# Mutating a nanobody against a CRM domain-containing protein

The target was a CRM domain-containing protein from Bacillota.

Target sequence: MTLTGKQKRYLRSLMVTETAVIQIGKGSISDALVLQTKETLLAREVIKIKVQNNNDEDLEQLATELAEACDAHLVQIIGRNFVLYRRNSEKPKIVLPE

Starting nanobody, numbered sequentially along its chain: QVQLVESGGGLVQPGGSLRLSCAASGFSISYKHMTWVRQAPGKGPEWIATIRYQDDTDYDDSTKGRFTISRDNAKNTLYLQMTSLKPEDTALYYCARGKAGGNRRSVDGLAYRGPGTQVTVSS

Predicted complex (target, then binder):
Amino acid sequence: MTLTGKQKRYLRSLMVTETAVIQIGKGSISDALVLQTKETLLAREVIKIKVQNNNDEDLEQLATELAEACDAHLVQIIGRNFVLYRRNSEKPKIVLPE
Amino acid sequence: QVQLVESGGGLVQPGGSLRLSCAASGFSISYKHMTWVRQAPGKGPEWIATIRYQDDTDYDDSTKGRFTISRDNAKNTLYLQMTSLKPEDTALYYCARGKAGGNRRSVDGLAYRGPGTQVTVSS
């Protein structure tokens, strides 16, 4: 599934006031983090993730790697946060614009 | 502590083959973009190949078809299989964690690199 520019802007609008529900620290991407992220995406479809200041990895690289591991779309990077989206095909919760 | 250690280099004649290894410790290569880079004496570093999650690979045009990047996640080890070696392949070869951006084919901003292993192609 490929997101259009309009769909990405819509998803970003949903996340403007949200706080991160997942934190990434010094441990970086682990099996446990990938599982947690997949479960949270399944429940919410769009989530905000924060990279803690004690992680010195390139944030764009880290966000891309986690998105790939979770089969998710990287919607936005802003500051030390990024937004992932993955549609729940069985129980969709978010209706994307056309 | 993050550590990358390359091995498998050596002296080889033109047309020969070598397999380089990069043993990683302190992190898992399974979820990381991993990269091979080479640097000939007096030259700048040259990107060769990157492997991404689920073995999605990308190669520099000059070595495509002769070099193959791979990894063994159970051994936490990255490989570069080199065939049809030429004198111009002579260089110090090292592995690194690649920079983000799926289509960026660059040596700039590489995180954590190993000390390298020398490959010399000479008759």

All structures and effects on binding described here were computed, and none has been tested experimentally.

## 1. Y53W

The first mutation enlarged Tyr53 in the binder's CDR2 to tryptophan. The starting design, which served as the reference, had no reliable pose from which to read contacts. The binder with Y53W was predicted to underperform it. The mutant's placement was uncertain too, leaving the cause unclear.

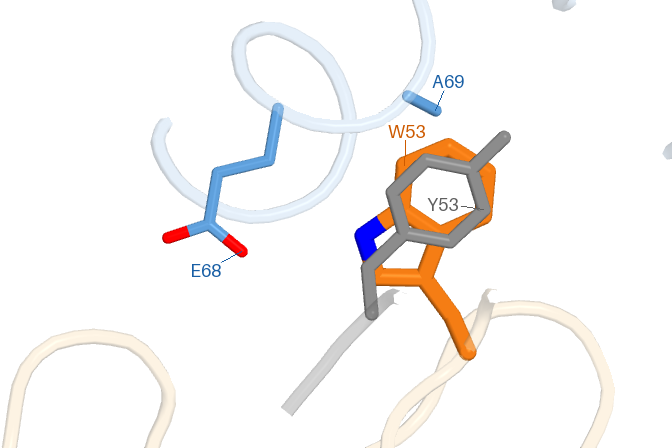
Y53W beside target Glu68 and Ala69, with the old side chain gray, the new one orange and target residues blue. Only one of the repeated predictions is pictured each time, with dashes for its possible hydrogen bonds; the discussion ignores those that don't recur across predictions.

## 2. Y31E

In CDR1, the aromatic Tyr31 became a negatively charged glutamate. This variant's predicted affinity decreased. Neither design had a dependable pose, so no particular contact could be blamed.

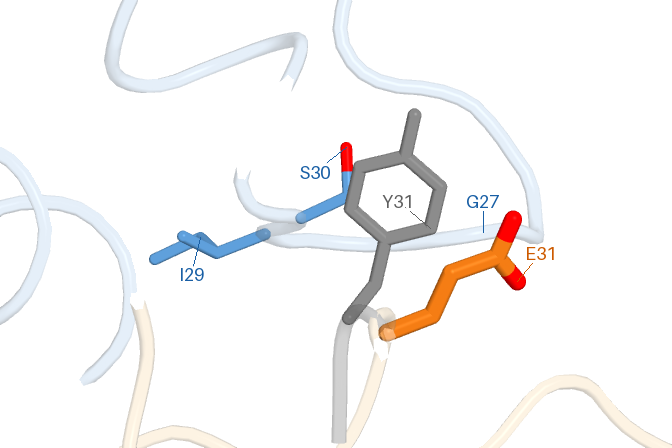
Y31E near target Gly27, Ile29 and Ser30, with the old binder laid onto the new pose.

## 3. Y31L+R97K

Binder Tyr31 became leucine, while Arg97 in CDR3 became lysine, keeping its charge. With these mutations, the nanobody was expected to bind less strongly. Its pose remained unresolved, and the two effects could not be separated.

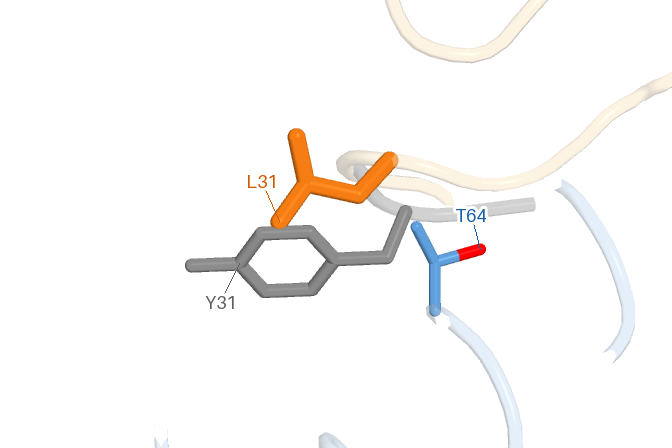
Y31L near target Thr64, with the old binder laid onto the new pose.

## 4. Y31H+H33K

Within CDR1, Tyr31 became histidine and His33 became lysine. The binder with this pair fell behind the reference in predicted binding. Despite the added positive charge, no clear pose emerged to explain the result.

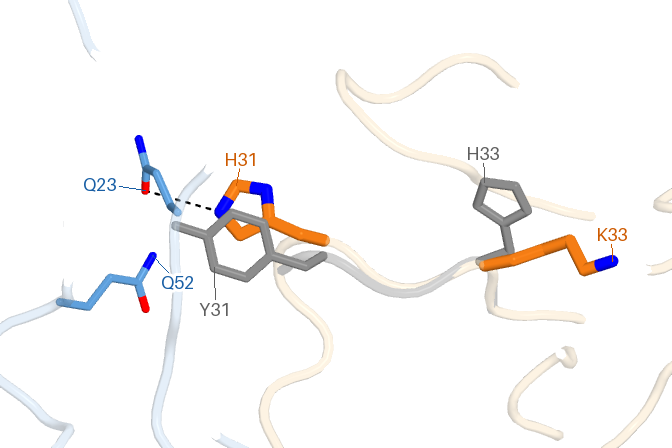
Y31H+H33K near target Gln23 and Gln52, with the old binder laid onto the new pose.

## 5. H33W+A100L

His33 in CDR1 became tryptophan and Ala100 in CDR3 became leucine, both larger and more hydrophobic. Predicted affinity increased greatly, and this mutant became the reference.

A credible pose now appeared. Binder Trp33 lay against Gln61, Thr64, Glu65 and Glu68 on a target helix, with a hydrogen bond to Glu68 and a backbone hydrogen bond to Glu65. An indole can cover the carbon stems of polar side chains while donating a hydrogen bond, which probably suited this surface. Binder Leu100 made no consistent contact, although neither mutation was tested alone to settle the credit.

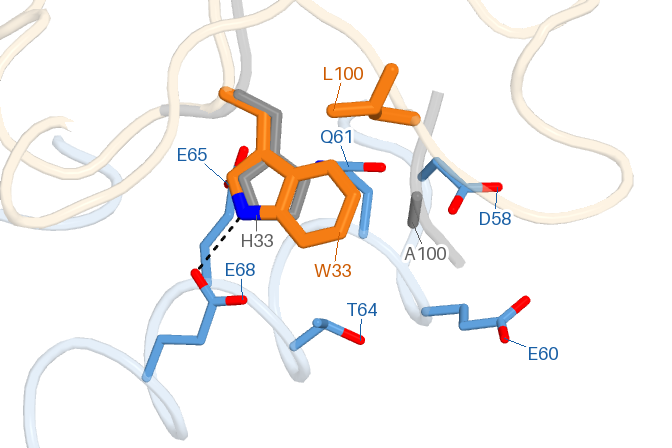
H33W+A100L with target Asp58, Glu60, Gln61, Thr64, Glu65 and Glu68.

## 6. R104F

Arg104 in CDR3, which had no lasting contact with the target, became phenylalanine. So mutated, the nanobody was expected to bind about as strongly, and the reference was kept. Phe104 found no partner either, suggesting that this position lay outside the interface.

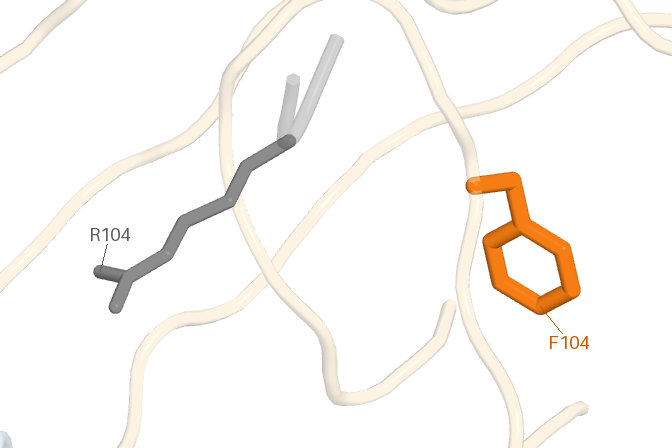
R104F, with the old binder laid onto the new pose and no target residue close enough to draw.

## 7. K32S

Serine replaced Lys32 in CDR1, which had hydrogen-bonded to target Ser28 and formed salt bridges with Glu57 and Glu65. The binder with K32S was predicted to underperform the reference by a wide margin. It no longer had a reliable pose, probably because a short, neutral serine could neither span those glutamates nor balance their charge.

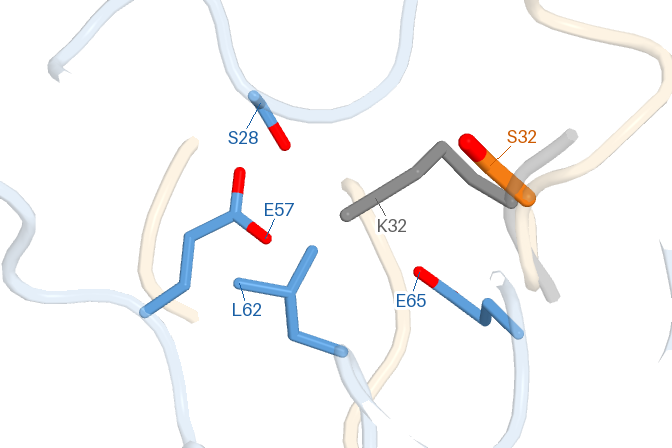
K32S with target Ser28, Glu57, Leu62 and Glu65.

## 8. Y53A

Binder Tyr53, which rested on target Glu68 and Ala69, was trimmed to alanine. The variant's modelled affinity increased, and Y53A was carried forward.

Ala53 kept those contacts and also met target Glu65. Its neighbor Gln54 settled against target Glu68 and Ala69, hydrogen-bonding to the latter's backbone. The smaller residue seemingly let CDR2 sit closer to the helix, outweighing the loss of salt bridges from binder Lys32 to target Glu65 and from binder Arg52 to target Glu68.

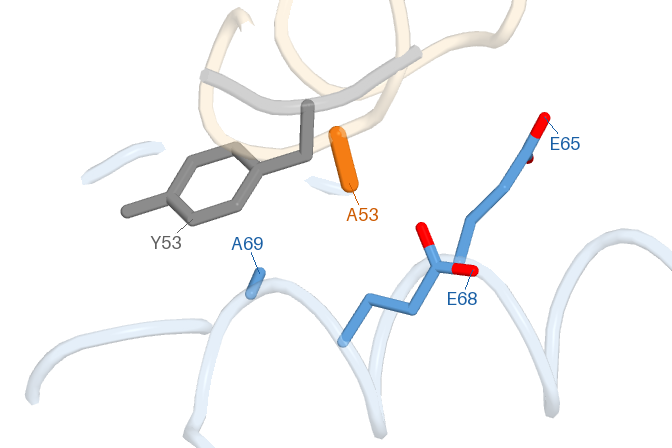
Y53A with target Glu65, Glu68 and Ala69.

## 9. K32V

Binder Lys32, still bonded to target Ser28 and Glu57 and lying against Glu65, became valine. With this mutation, the nanobody was expected to bind far less strongly. The pose became uncertain, suggesting that a compact hydrophobic residue was no substitute for lysine's reach and charge.

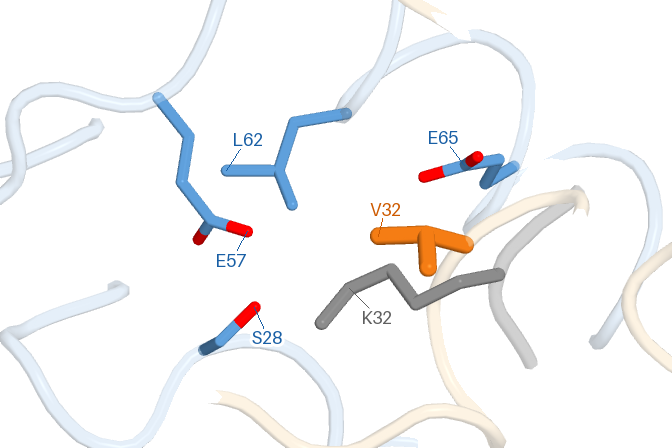
K32V laid onto the earlier design's pose, with target Ser28, Glu57, Leu62 and Glu65.

## 10. G98N

Gly98 in CDR3, which only grazed target Gln61, became asparagine. The binder with G98N trailed the reference in predicted binding.

Asn98 made similarly little contact. Elsewhere, binder Arg52 regained its salt bridge to target Glu68, but binder Asp56 also approached that glutamate. Repulsion between the acids, or the loss of glycine's backbone freedom, may have been responsible.

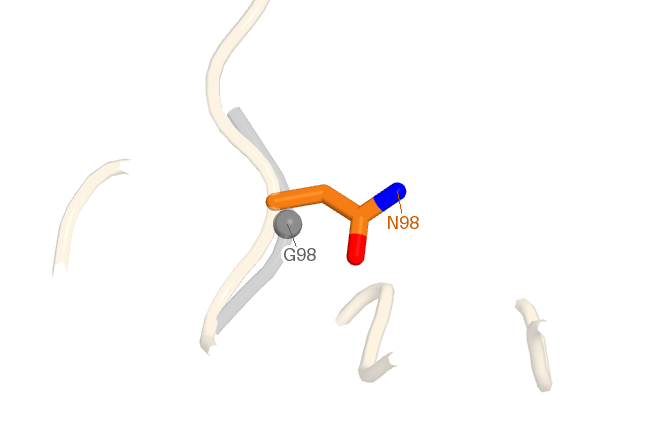
G98N, with no target residue close enough to draw.

## 11. Q54M+R97N

Methionine replaced binder Gln54, which touched target Glu68 and hydrogen-bonded to Asp71 and the Ala69 backbone. Asparagine replaced binder Arg97, which formed a salt bridge with target Glu65. Predicted affinity decreased sharply.

Met54 merely brushed target Glu68, as Asn97 did Glu65. Binder Ala53 and Leu100 also lost their packing against target Glu65 and Glu60, respectively. Restored salt bridges from binder Lys32 and Arg52 apparently could not make up for the missing polar contacts, though either mutation could have dominated.

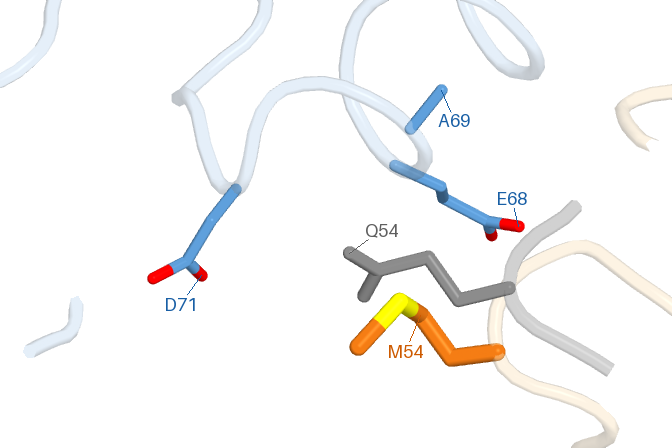
Q54M with target Glu68, Ala69 and Asp71.

## 12. R97K

Binder Arg97, paired with target Glu65, now became lysine on its own. With this change, the nanobody was expected to bind more strongly, and it became the reference.

Lys97 paired with target Glu57 instead, while binder Lys32 recovered its salt bridge to Glu65. The same charge was probably better distributed over the acidic patch. R97K had also been part of the weaker mutant 3, so its companion mutation or the earlier background may have hidden the benefit.

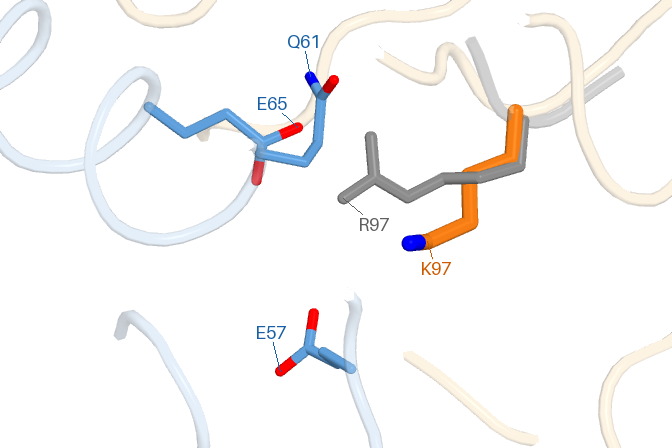
R97K with target Glu57, Gln61 and Glu65.

## 13. K32N+A53R

Asparagine replaced binder Lys32, the partner of target Ser28, Glu57 and Glu65. Arginine replaced binder Ala53, which sat against target Glu65, Glu68 and Ala69. This binder was predicted to fall far short of the reference and had no dependable pose. Losing the lysine may have been enough, although arginine could also have crowded the helix.

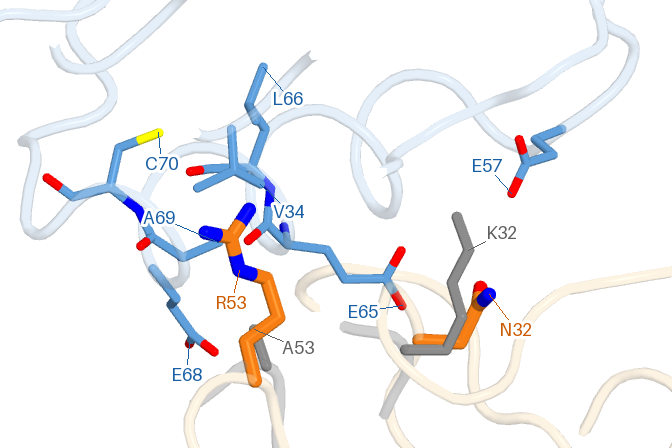
K32N+A53R laid onto the earlier design's pose, with target Val34, Glu57, Glu65, Leu66, Glu68, Ala69 and Cys70.

## 14. K99D

Lys99 in CDR3, in marginal contact with target Asp58 and Gln61, became aspartate. Predicted affinity was roughly maintained, and the reference stayed. Asp99 made a backbone hydrogen bond to target Gln61. Tolerance of a charge reversal suggested that this side chain contributed little.

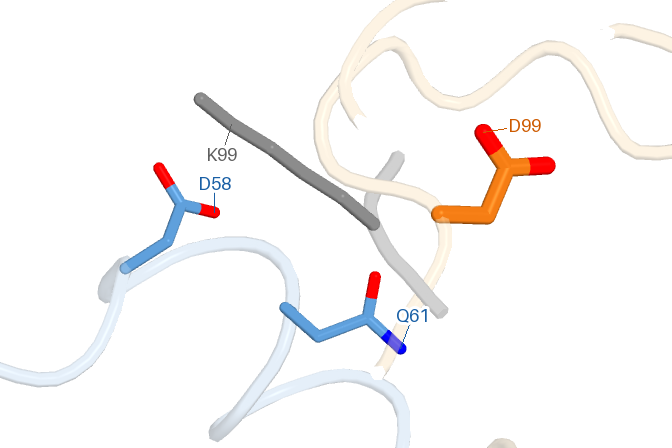
K99D with target Asp58 and Gln61.

## 15. W33L+L100N

Binder Trp33, covering target Thr64, Glu65 and Glu68, became leucine. Binder Leu100, which by now nestled against target Glu60, Gln61 and Thr64, became asparagine. With both mutations, the nanobody was expected to bind much less strongly.

No reliable pose remained. Leucine lacks the indole's breadth and hydrogen-bond donor, and asparagine offers little hydrophobic surface, so either could have loosened the fit along the helix.

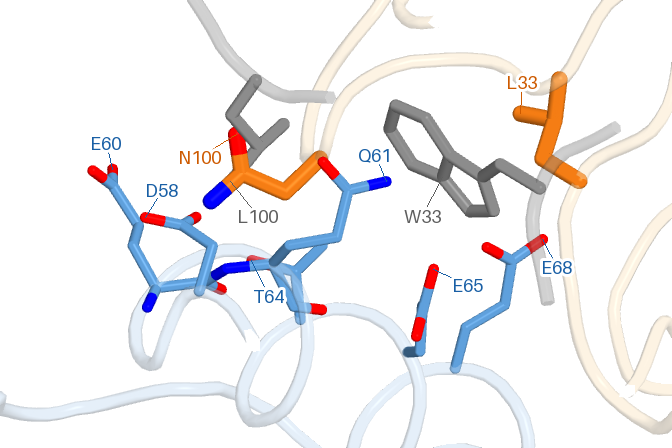
W33L+L100N with target Asp58, Glu60, Gln61, Thr64, Glu65 and Glu68.

## 16. L100F

Phenylalanine replaced binder Leu100, which contacted target Glu60, Gln61 and Thr64 and made a backbone hydrogen bond to Gln61. The binder with L100F was predicted to underperform the reference. Phe100 held no consistent contact, perhaps because its rigid ring fitted the helix less well than a branched leucine.

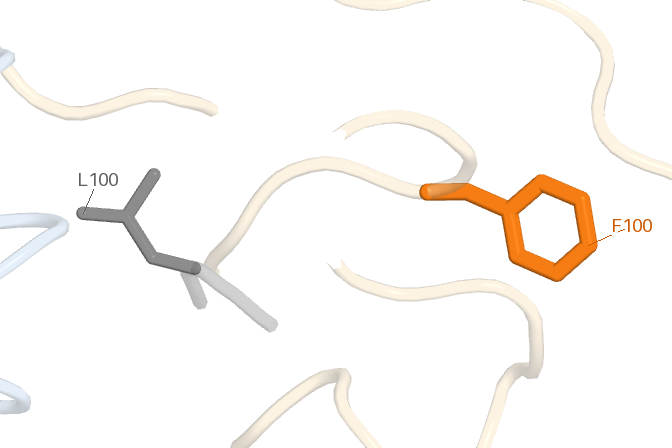
L100F, with the old binder laid onto the new pose and no target residue close enough to draw.

## 17. K32S+A53Y

Binder Lys32, linked to target Ser28, Glu57 and Glu65, became serine, while binder Ala53, beside target Glu65, Glu68 and Ala69, reverted to tyrosine. Computed affinity dropped steeply, and the pose was again uncertain. This agreed with mutants 7 and 8, which had separately favored lysine and alanine at these positions.

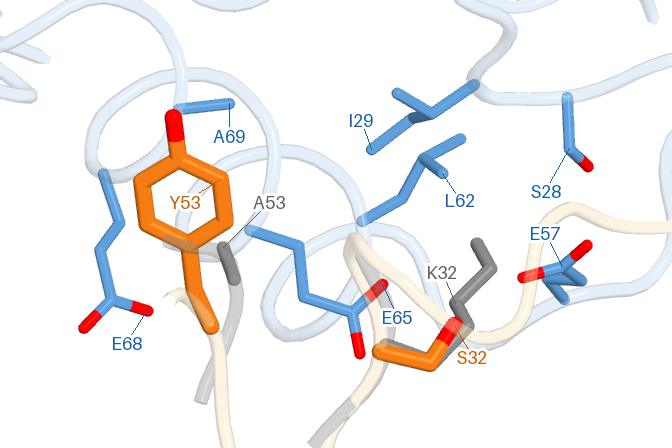
K32S+A53Y with target Ser28, Ile29, Glu57, Leu62, Glu65, Glu68 and Ala69.

## 18. K32H+G98N

Histidine took the place of binder Lys32 beside target Ser28, Glu57 and Glu65, and asparagine that of binder Gly98 near target Gln61. So changed, the nanobody was expected to bind far more weakly. It could not be placed reliably. Histidine, shorter and mostly neutral, probably could not sustain the salt bridges, and G98N had already been unfavorable alone.

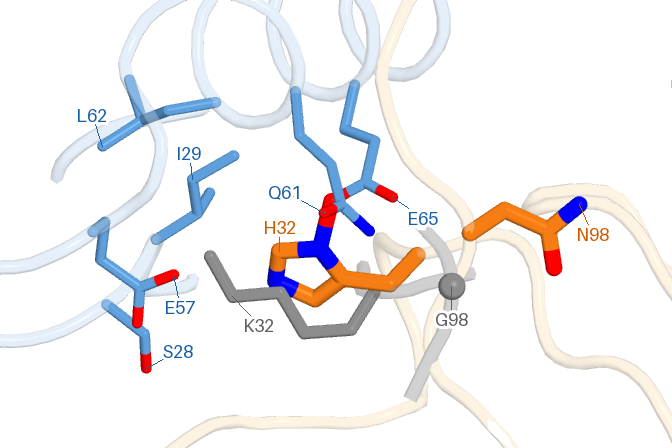
K32H+G98N with target Ser28, Ile29, Glu57, Gln61, Leu62 and Glu65.

## 19. Y31W+G98A

Tryptophan replaced binder Tyr31, which lay against target Ile29, Asp31, Val34 and Ala69 and hydrogen-bonded to Asp31. Alanine replaced binder Gly98, at the edge of target Gln61. This binder was predicted to lag far behind the reference.

Trp31 kept the tyrosine's contacts except its packing against target Asp31, and Ala98 gained a backbone hydrogen bond to target Gln61. However, binder Ala53 lost contact with target Glu65, and binder Arg52 and Asp56 approached target Glu68, as in mutant 10. Replacing the glycine may have shifted the interface both times, but these modest changes did not fully explain so large a drop.

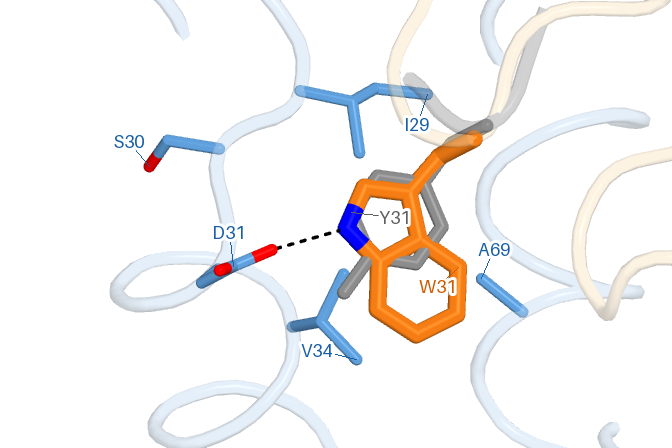
Y31W with target Ile29, Ser30, Asp31, Val34 and Ala69.

## What the predictions favored

The best design was mutant 12, carrying H33W+Y53A+R97K+A100L. Its predicted binding was far better than that of the starting nanobody, and its interface was modelled with moderate confidence.

Final sequence: QVQLVESGGGLVQPGGSLRLSCAASGFSISYKWMTWVRQAPGKGPEWIATIRAQDDTDYDDSTKGRFTISRDNAKNTLYLQMTSLKPEDTALYYCAKGKLGGNRRSVDGLAYRGPGTQVTVSS

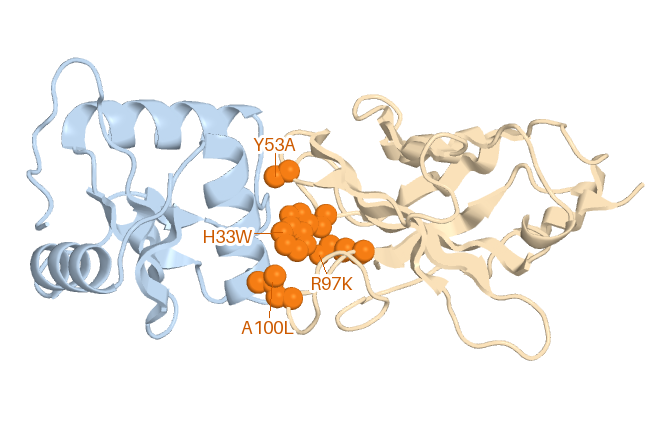
The final complex, with the target pale blue, the binder pale orange and side chains that differ from the start as orange spheres.

The target presented an acidic helix flanked by loops, and the predictions favored meeting it with two aromatics around a lysine in CDR1. Binder Tyr31 covered target Ile29, Val34 and Ala69 while hydrogen-bonding to Asp31. Binder Lys32 reached target Ser28, Glu57 and Glu65, and binder Trp33 laid a broad, hydrogen-bonding ring over target Thr64, Glu65 and Glu68.

In CDR2, they favored a small residue at 53 and a hydrogen-bonding glutamine at 54, directed at target Ala69 and Asp71. In CDR3, they favored lysine at 97 to pair with target Glu57, glycine at 98, and leucine at 100 against the helix. Binder positions 99 and 104 each tolerated the substitution tried, so positive charge appeared useful mainly where it had a definite partner.

The clearest thing to avoid was a shorter, uncharged residue in place of binder Lys32, since every such mutant was predicted to bind far more weakly. The predictions also disfavored bulk at binder position 53, a side chain at 98 and phenylalanine at 100 and, more tentatively, any shift that brought binder Asp56 close to target Glu68.